A binder for this site on the PepSY domain-containing protein from Enterococcus faced a problem of mixed chemistry. Isoleucines on a helical face and its neighbouring loops lay among lysines, side-chain amides and exposed backbone. Covering the nonpolar groups meant displacing water from the polar ones, which would then need new partners.

Target sequence: MKRILIGLALLIIFGHTTVGHTASFMNSKKISISVEEAVSIFQTEYPNTDITSLELDRSFGKYYYEIEGVDDSIEYKLTIDAKNKKVKNKEQELLDVEDQGSEQKKIDFSTIISTKQASKIAINHIGKGKTTDWKLDKNLSTTYWEVTVKKIGKTSKVSIDAISGKVLAVEEDD

Starting nanobody (VHH) sequence: DVQLQESGGGLVQAGGSLRLSCAASGSILSFVTMGWWRQAPGKEREFVARIDDDGNTGLADSVKGRFTISIDSAENTLALQMNRLKPEDTAVYYCFAVWAEQYWGQGTQVTVSS

Computed backbone of the complex, before any changes:
Amino acid sequence: MKRILIGLALLIIFGHTTVGHTASFMNSKKISISVEEAVSIFQTEYPNTDITSLELDRSFGKYYYEIEGVDDSIEYKLTIDAKNKKVKNKEQELLDVEDQGSEQKKIDFSTIISTKQASKIAINHIGKGKTTDWKLDKNLSTTYWEVTVKKIGKTSKVSIDAISGKVLAVEEDD
Amino acid sequence: DVQLQESGGGLVQAGGSLRLSCAASGSILSFVTMGWWRQAPGKEREFVARIDDDGNTGLADSVKGRFTISIDSAENTLALQMNRLKPEDTAVYYCFAVWAEQYWGQGTQVTVSS
Repeated sequence: MKRILIGLALLIIFGHTTVGHTASFMNSKKISISVEEAVSIFQTEYPNTDITSLELDRSFGKYYYEIEGVDDSIEYKLTIDAKNKKVKNKEQELLDVEDQGSEQKKIDFSTIISTKQASKIAINHIGKGKTTDWKLDKNLSTTYWEVTVKKIGKTSKVSIDAISGKVLAVEEDD
Repeated sequence: DVQLQESGGGLVQAGGSLRLSCAASGSILSFVTMGWWRQAPGKEREFVARIDDDGNTGLADSVKGRFTISIDSAENTLALQMNRLKPEDTAVYYCFAVWAEQYWGQGTQVTVSS
């Protein structure tokens, strides 16, 4: 398996840098909207909120964005179908007193790398695999992508600084 | 070993323009993302602009509409076109690039006089 896939990838690379496009093309059939579009949908629904996390993952063969944002007192969660833009779920709950005024958790989407770039960095770093899930979050002052990479018999999570692209950590499940 | 070298910095009057260049020791098209950060005296380093291998760009709010980032594949360089410069743009500008690890240039000084 590994030899055949490597040989095919090398043949594709011979013509152009199309190996990355081939992988992106296959995933783009299930993910049609970008992070920017998903954020725009959230901001239209909740216009006076700060987004604090975003996740793109699979459930029952379909991809969904799950976006969390806050105002002064309420946390909102919106689930968006990543192919057709339909809102699948809306949730809200009161913030704990400790979490009110959570400006330090606000994500600035104009400065971060995309899921595509985060995936490439993750794969380049660990060598091989397929990216399946992406979580954008902020811890203290660091905004980071957590990228899930699956290989035969193994799952890795690669944490990447979302602004600089620096790999922060790699966690593996055997 | 990847090396990045900035050029094109200098002194310019407010309202003027400069074009920064960043040359890479290997193919510039091999990077996932490239861009520019800057550091003004007494301030933290801040993001300016990035371009990815698909040609998509991101710019800081403070430079939108004034700065343009691009790749010249024929020259193997990353460029930052800076128009309508302000004294607040005075900083050392650093080129960065990423594929598995991040790499930085040594920086080039831009000084905008009022």

All structures and binding effects were predicted by computation, not measured. Residues are numbered sequentially along each chain, without an antibody scheme.

In the starting model, the binder's Val32 and Val98 flanked target Ile121, while framework residues Trp37 and Phe47 rested on target Ile163 and Thr111, respectively. CDR2 supplied polar contacts through Arg50, Asp52, Asp53 and Asp54, and CDR3 ran past target Asn124. Each candidate was made from, and compared with, the best design then available, called the parent.

Introducing D52S/F96L into the binder lowered its predicted affinity. Asp52 had hydrogen-bonded to target Gln117, whereas Phe96 only grazed target Ser164. Serine may have been too short to preserve the bond, but the candidate gave no reliable pose, and the two replacements could not be judged separately.

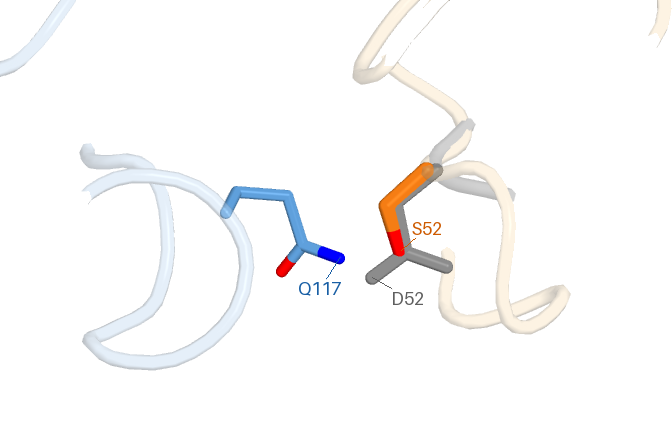
D52S on the parent's pose near target Gln117, with the old side chain gray, the new one orange and target residues blue. Here and below, any dashes link polar atoms that lie close in one sampled model; some don't hold up in repeat predictions, and the text doesn't count them.

Consider next G58E, which hurt predicted binding. Gly58 of CDR2 had only brushed target Ser110, so there was little contact to lose. Glutamate may have crowded that edge or strained a backbone suited to glycine, although no dependable pose emerged to show either.

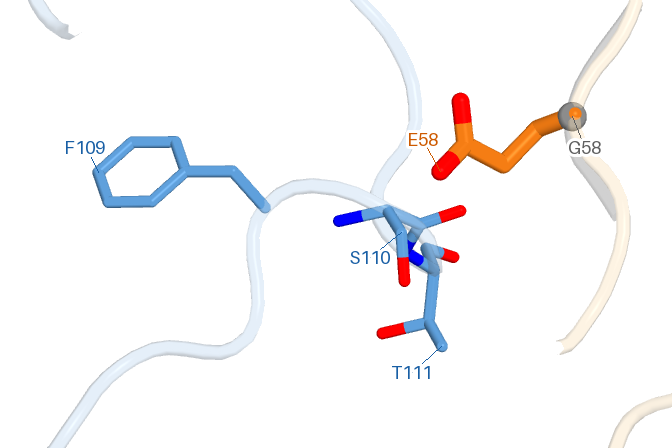
G58E overlaid on the parent's pose, with target Phe109, Ser110 and Thr111.

The modelled interface after D54E was plausibly as stable as before. Asp54 had both packed against target Lys116 and formed a salt bridge with it. Glutamate kept the bridge in a shifted pose, suggesting that charge mattered more than length here. The parent was retained.

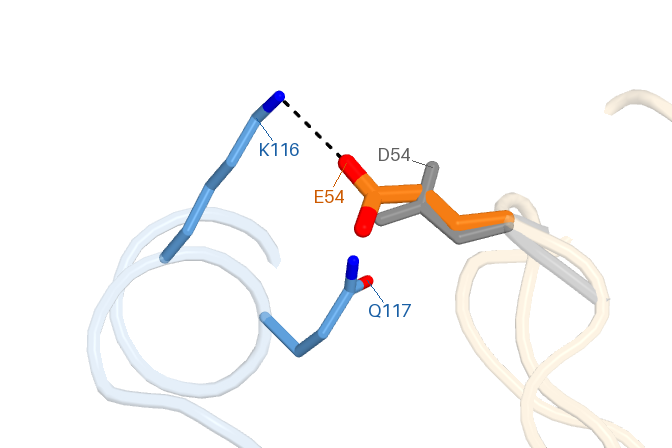
D54E near target Lys116 and Gln117, with the parent laid onto the new pose.

Following A100V, the target was expected to be bound less well than by the parent. Ala100 of CDR3 had lain against target Asn124, and the valine candidate could not be placed with confidence. A branched side chain may have been too bulky where a methyl group had fitted.

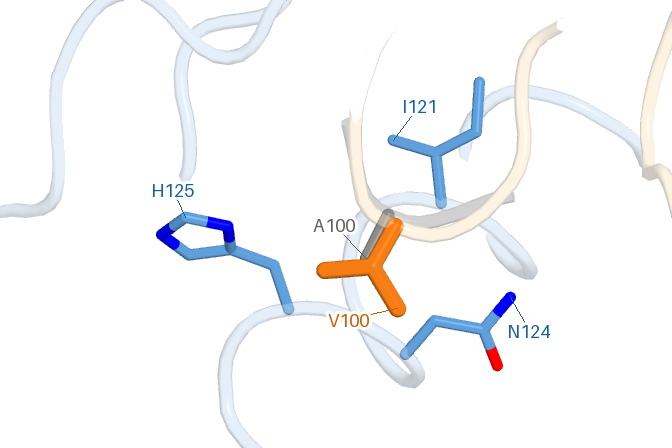
A100V overlaid on the parent's pose, with target Ile121, Asn124 and His125.

Introducing R50P/D52M reduced the computed affinity and left the pose uncertain. Arg50 had hydrogen-bonded to the backbone of target Thr111 and Ile112 while leaning on Ile113. Proline could not donate those bonds, and methionine was a poor substitute for Asp52 as a partner to target Gln117. Either loss could have been responsible.

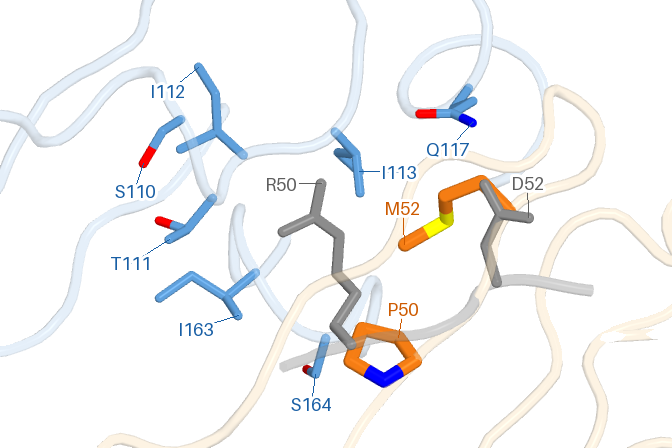
R50P/D52M among target residues including Thr111, Ile112, Ile113 and Gln117.

The next pair, R50Q/F96A, weakened predicted binding, with no trustworthy pose. Glutamine, shorter than arginine and neutral, probably could not reproduce its bonds to the target backbone. Alanine also removed the ring near target Ser164, however, so the cause remained ambiguous.

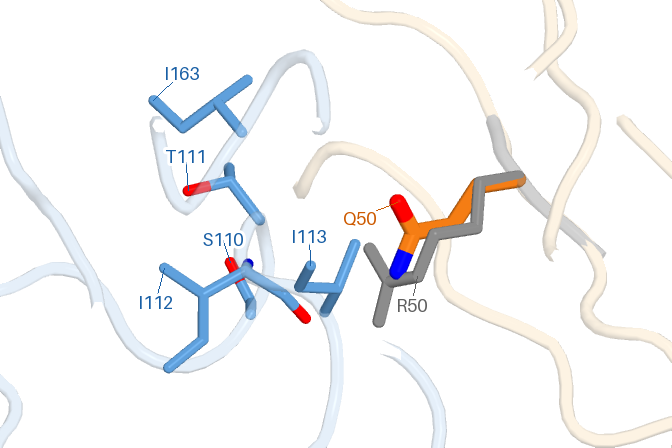
R50Q overlaid on the parent's pose, near target Thr111, Ile112, Ile113 and Ile163.

After D52E/A100M, the interface was plausibly less stable, and its modelled geometry was unresolved. Both replacements lengthened side chains already touching the target, at Gln117 and Asn124 respectively. Crowding at either site was a reasonable inference, since the charge was unchanged.

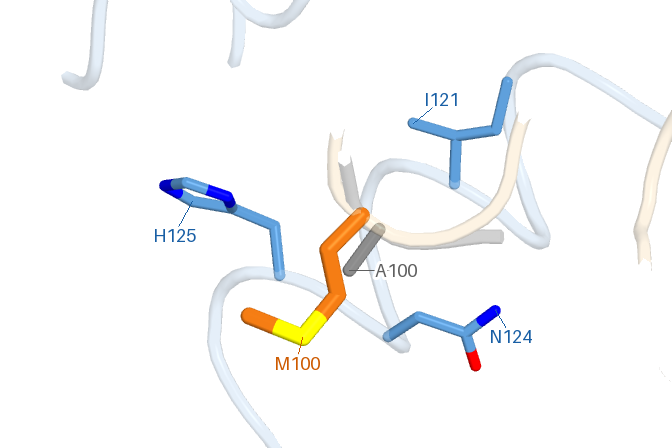
A100M overlaid on the parent's pose, with target Ile121, Asn124 and His125.

Following D52N, the target was predicted to be held more weakly than by the parent, and no clear pose was found. Asparagine nearly matched aspartate in shape, but removed the charge and exchanged one hydrogen-bond acceptor for a donor. This single replacement suggested that the contact with target Gln117 favored the carboxylate itself.

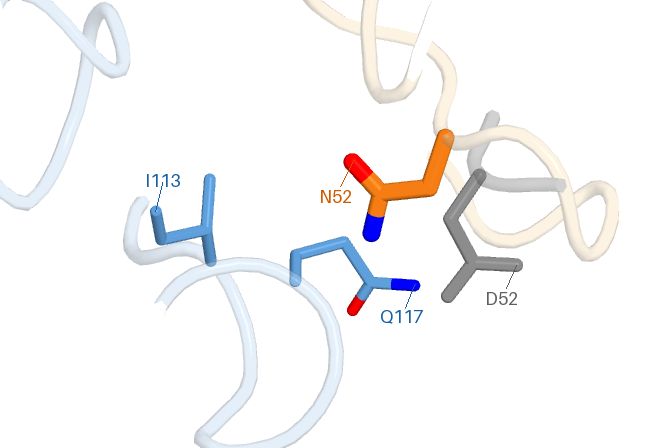
D52N beside target Ile113 and Gln117.

Introducing T33I into the binder raised its predicted affinity greatly. Thr33 of CDR1 had scarcely reached target Gln117, whereas isoleucine packed against target Ile113. The pose shifted, and binder Asp54 lost its packing against target Lys116 while keeping the salt bridge. Burying nonpolar surfaces together probably outweighed that loss, and this candidate became the parent.

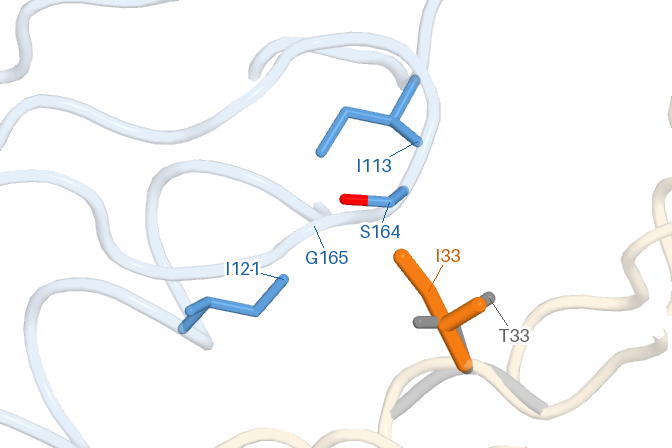
T33I with target Ile113, Ile121, Ser164 and Gly165, the earlier binder laid onto the new pose.

Now take W99Y, which left predicted binding about the same. Both CDR3 residues lay against target Asn124 and made a backbone hydrogen bond with it. Such a bond required no particular ring, which may explain the tolerance. The parent kept Trp99.

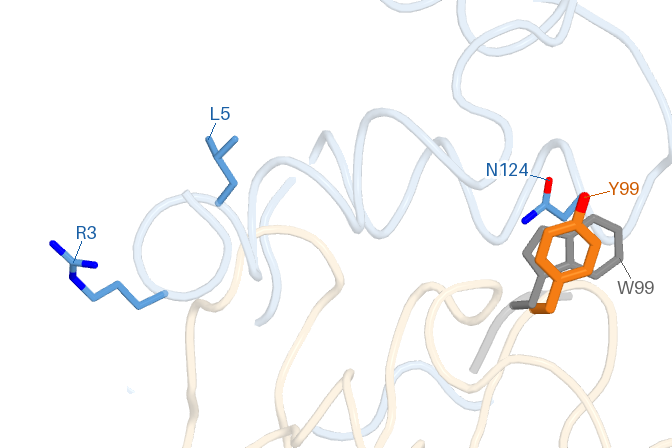
W99Y with target Arg3, Leu5 and Asn124.

The interface after I28M/D54L was predicted to be far less stable, with no well-defined pose. Ile28 of CDR1 had made no consistent target contact, while Asp54 had paired with target Lys116. Leucine could not form that salt bridge, making its loss the likelier explanation, though neither replacement was tested alone.

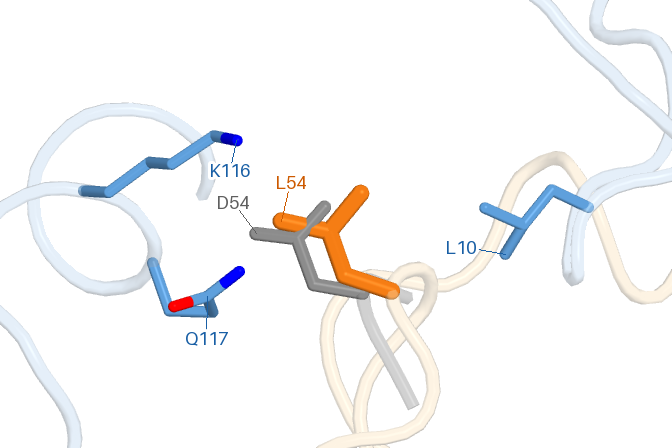
D54L overlaid on the parent's pose, with target Leu10, Lys116 and Gln117.

Following I33L, the target was expected to be bound about as well as by the parent. In a shifted pose, leucine touched target Gln117 and Ile121 as well as Ile113. The wider contact brought no clear gain, suggesting that either aliphatic side chain covered the patch adequately. Ile33 stayed.

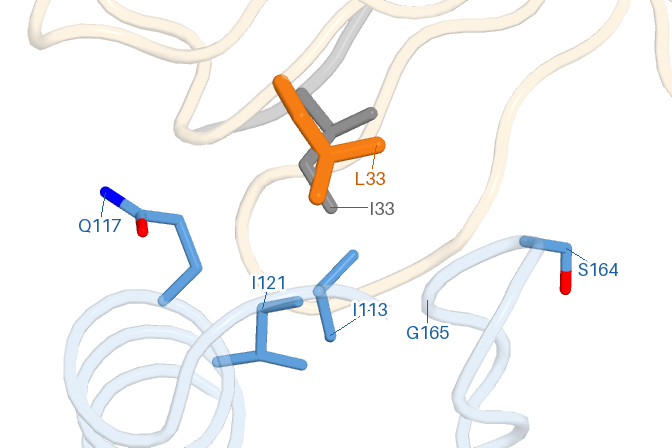
I33L with target Ile113, Gln117, Ile121, Ser164 and Gly165.

Introducing V98E sharply lowered the predicted affinity. Val98 of CDR3 had nestled against target Ile121 and Gly165, and the glutamate candidate had no reliable placement. A carboxylate there would probably have shed its water against a largely nonpolar surface, with little compensation.

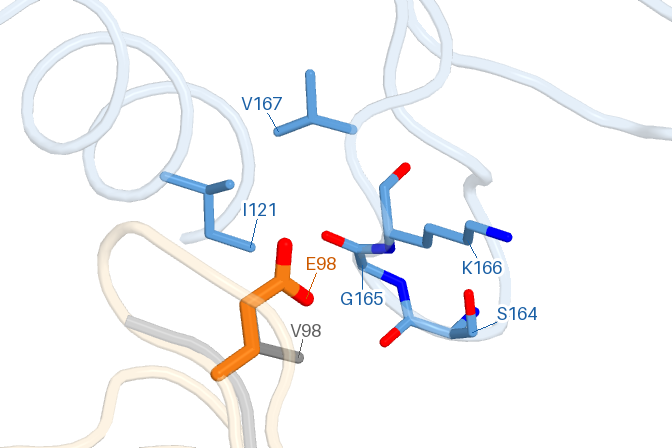
V98E overlaid on the parent's pose, near target Ile121, Gly165 and Lys166.

Consider D53T/W99Y, which helped predicted binding and became the parent. Asp53 had hydrogen-bonded to target Gln117 and formed a salt bridge with Lys120, yet Thr53 made no lasting contact. Tyr99 preserved the contacts with target Asn124. As the pose shifted, binder Ile33, Trp37 and Phe47 picked up packing against target Gln117, Ile163 and Thr111, respectively, while binder Asp52 stopped packing against Gln117. Better seating may have repaid the lost polar bonds. Because W99Y alone had been neutral, the gain pointed to D53T, by itself or in concert with the tyrosine.

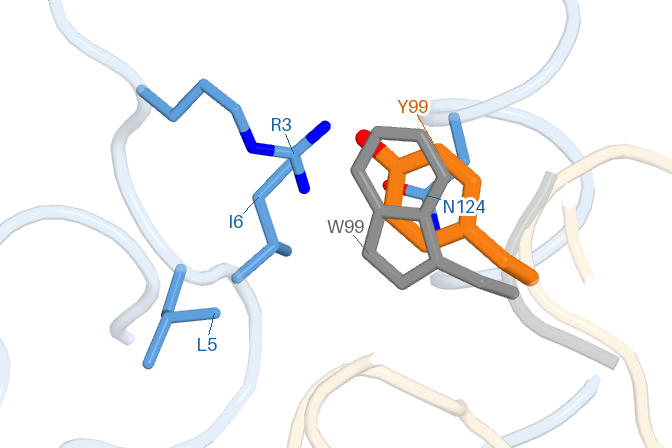
W99Y with target Arg3, Leu5, Ile6 and Asn124.

The modelled interface after R50L was plausibly much less stable, and no convincing pose remained. In this parent, Arg50 had bonded to the backbone of target Thr111, Ile112 and Ile163. Leucine could offer nonpolar surface to target Ile113, but none of those bonds. Together with the proline and glutamine candidates, this suggested a need for arginine's reach and hydrogen-bond donors.

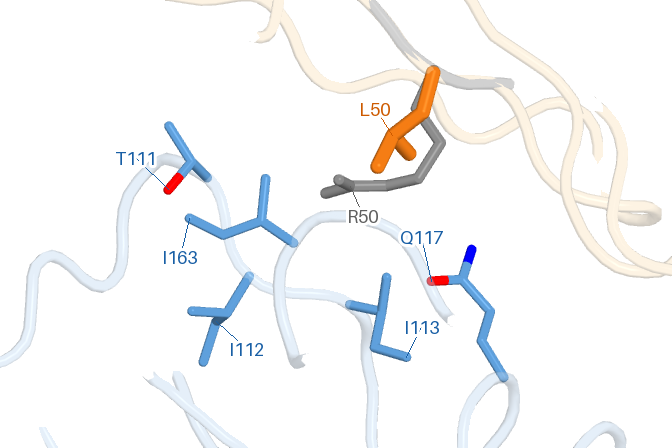
R50L overlaid on the parent's pose, near target Thr111, Ile112, Ile113 and Ile163.

Following F96D, the target was predicted to be bound better than by the parent, and the replacement was carried forward. Like phenylalanine, aspartate only skimmed target Ser164, so local contacts did not explain the gain. A new hydrogen bond between binder Glu101 and target His125 hinted at an indirect effect on CDR3.

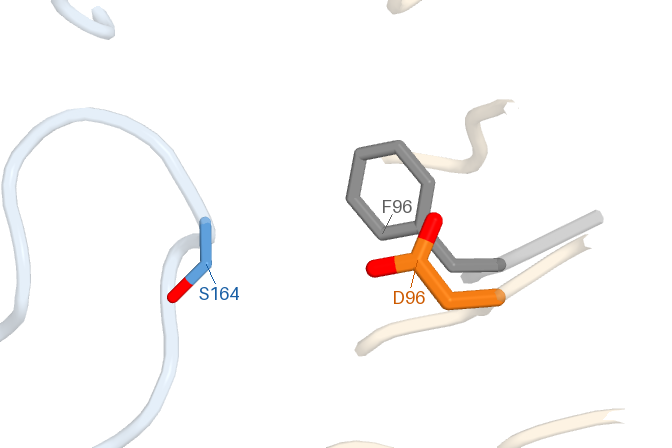
F96D beside target Ser164.

Introducing L59D left the computed affinity essentially unchanged. Leu59 of CDR2 had no persistent target contact, and aspartate only brushed target Ser110. The new charge probably stayed in water at the rim, and the parent was kept.

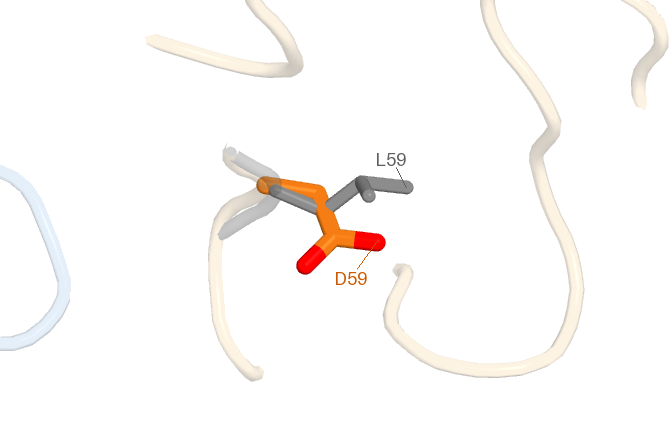
L59D, with the parent laid onto the new pose.

Turning to L59I, predicted binding was again about the same. Isoleucine likewise made only glancing contact with target Ser110, consistent with a peripheral position indifferent to polarity. Leu59 was retained.

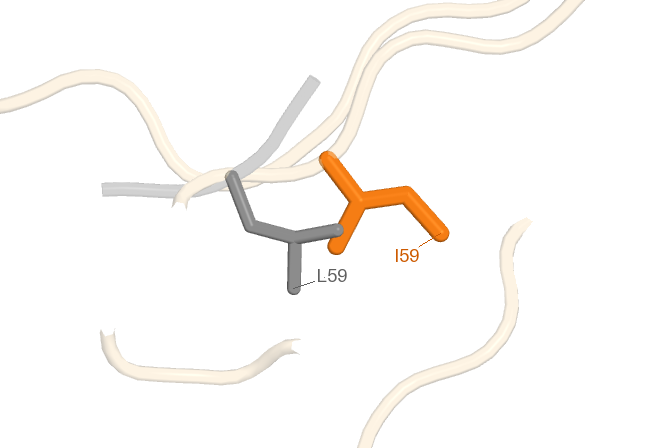
L59I, with no target residue near enough to be drawn.

The best design overall carried T33I/D53T/F96D/W99Y. It was predicted to bind far better than the starting nanobody, and its interface was modelled with confidence.

Final sequence: DVQLQESGGGLVQAGGSLRLSCAASGSILSFVIMGWWRQAPGKEREFVARIDTDGNTGLADSVKGRFTISIDSAENTLALQMNRLKPEDTAVYYCDAVYAEQYWGQGTQVTVSS

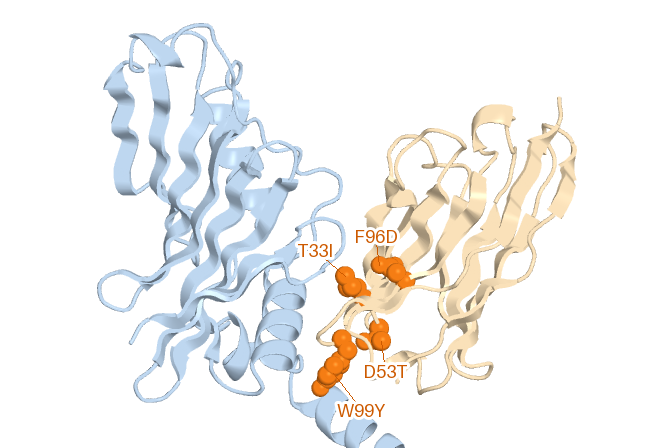
The final complex, with the target pale blue, the binder pale orange and side chains that differ from the start as orange spheres.

Taken together, the predictions favored a nonpolar centre bordered by specific polar contacts. The centre comprised binder Val32 and Val98 against target Ile121, with isoleucine or leucine at binder position 33, while framework Trp37 and Phe47 covered target Ile163 and Thr111. The preferred polar partners were Arg50 for the target's loop backbone, Asp52 for target Gln117 and probably an acidic residue at position 54 for target Lys116. Along target Asn124 and His125, CDR3 offered a small Ala100, a hydrogen-bonding Glu101 and an aromatic residue at position 99. Binder Asp96, and Thr53 in company with Tyr99, were favored despite little direct contact. The changes to avoid in the binder were replacing Arg50 or Asp52, enlarging Ala100, and placing glutamate at position 58 or 98.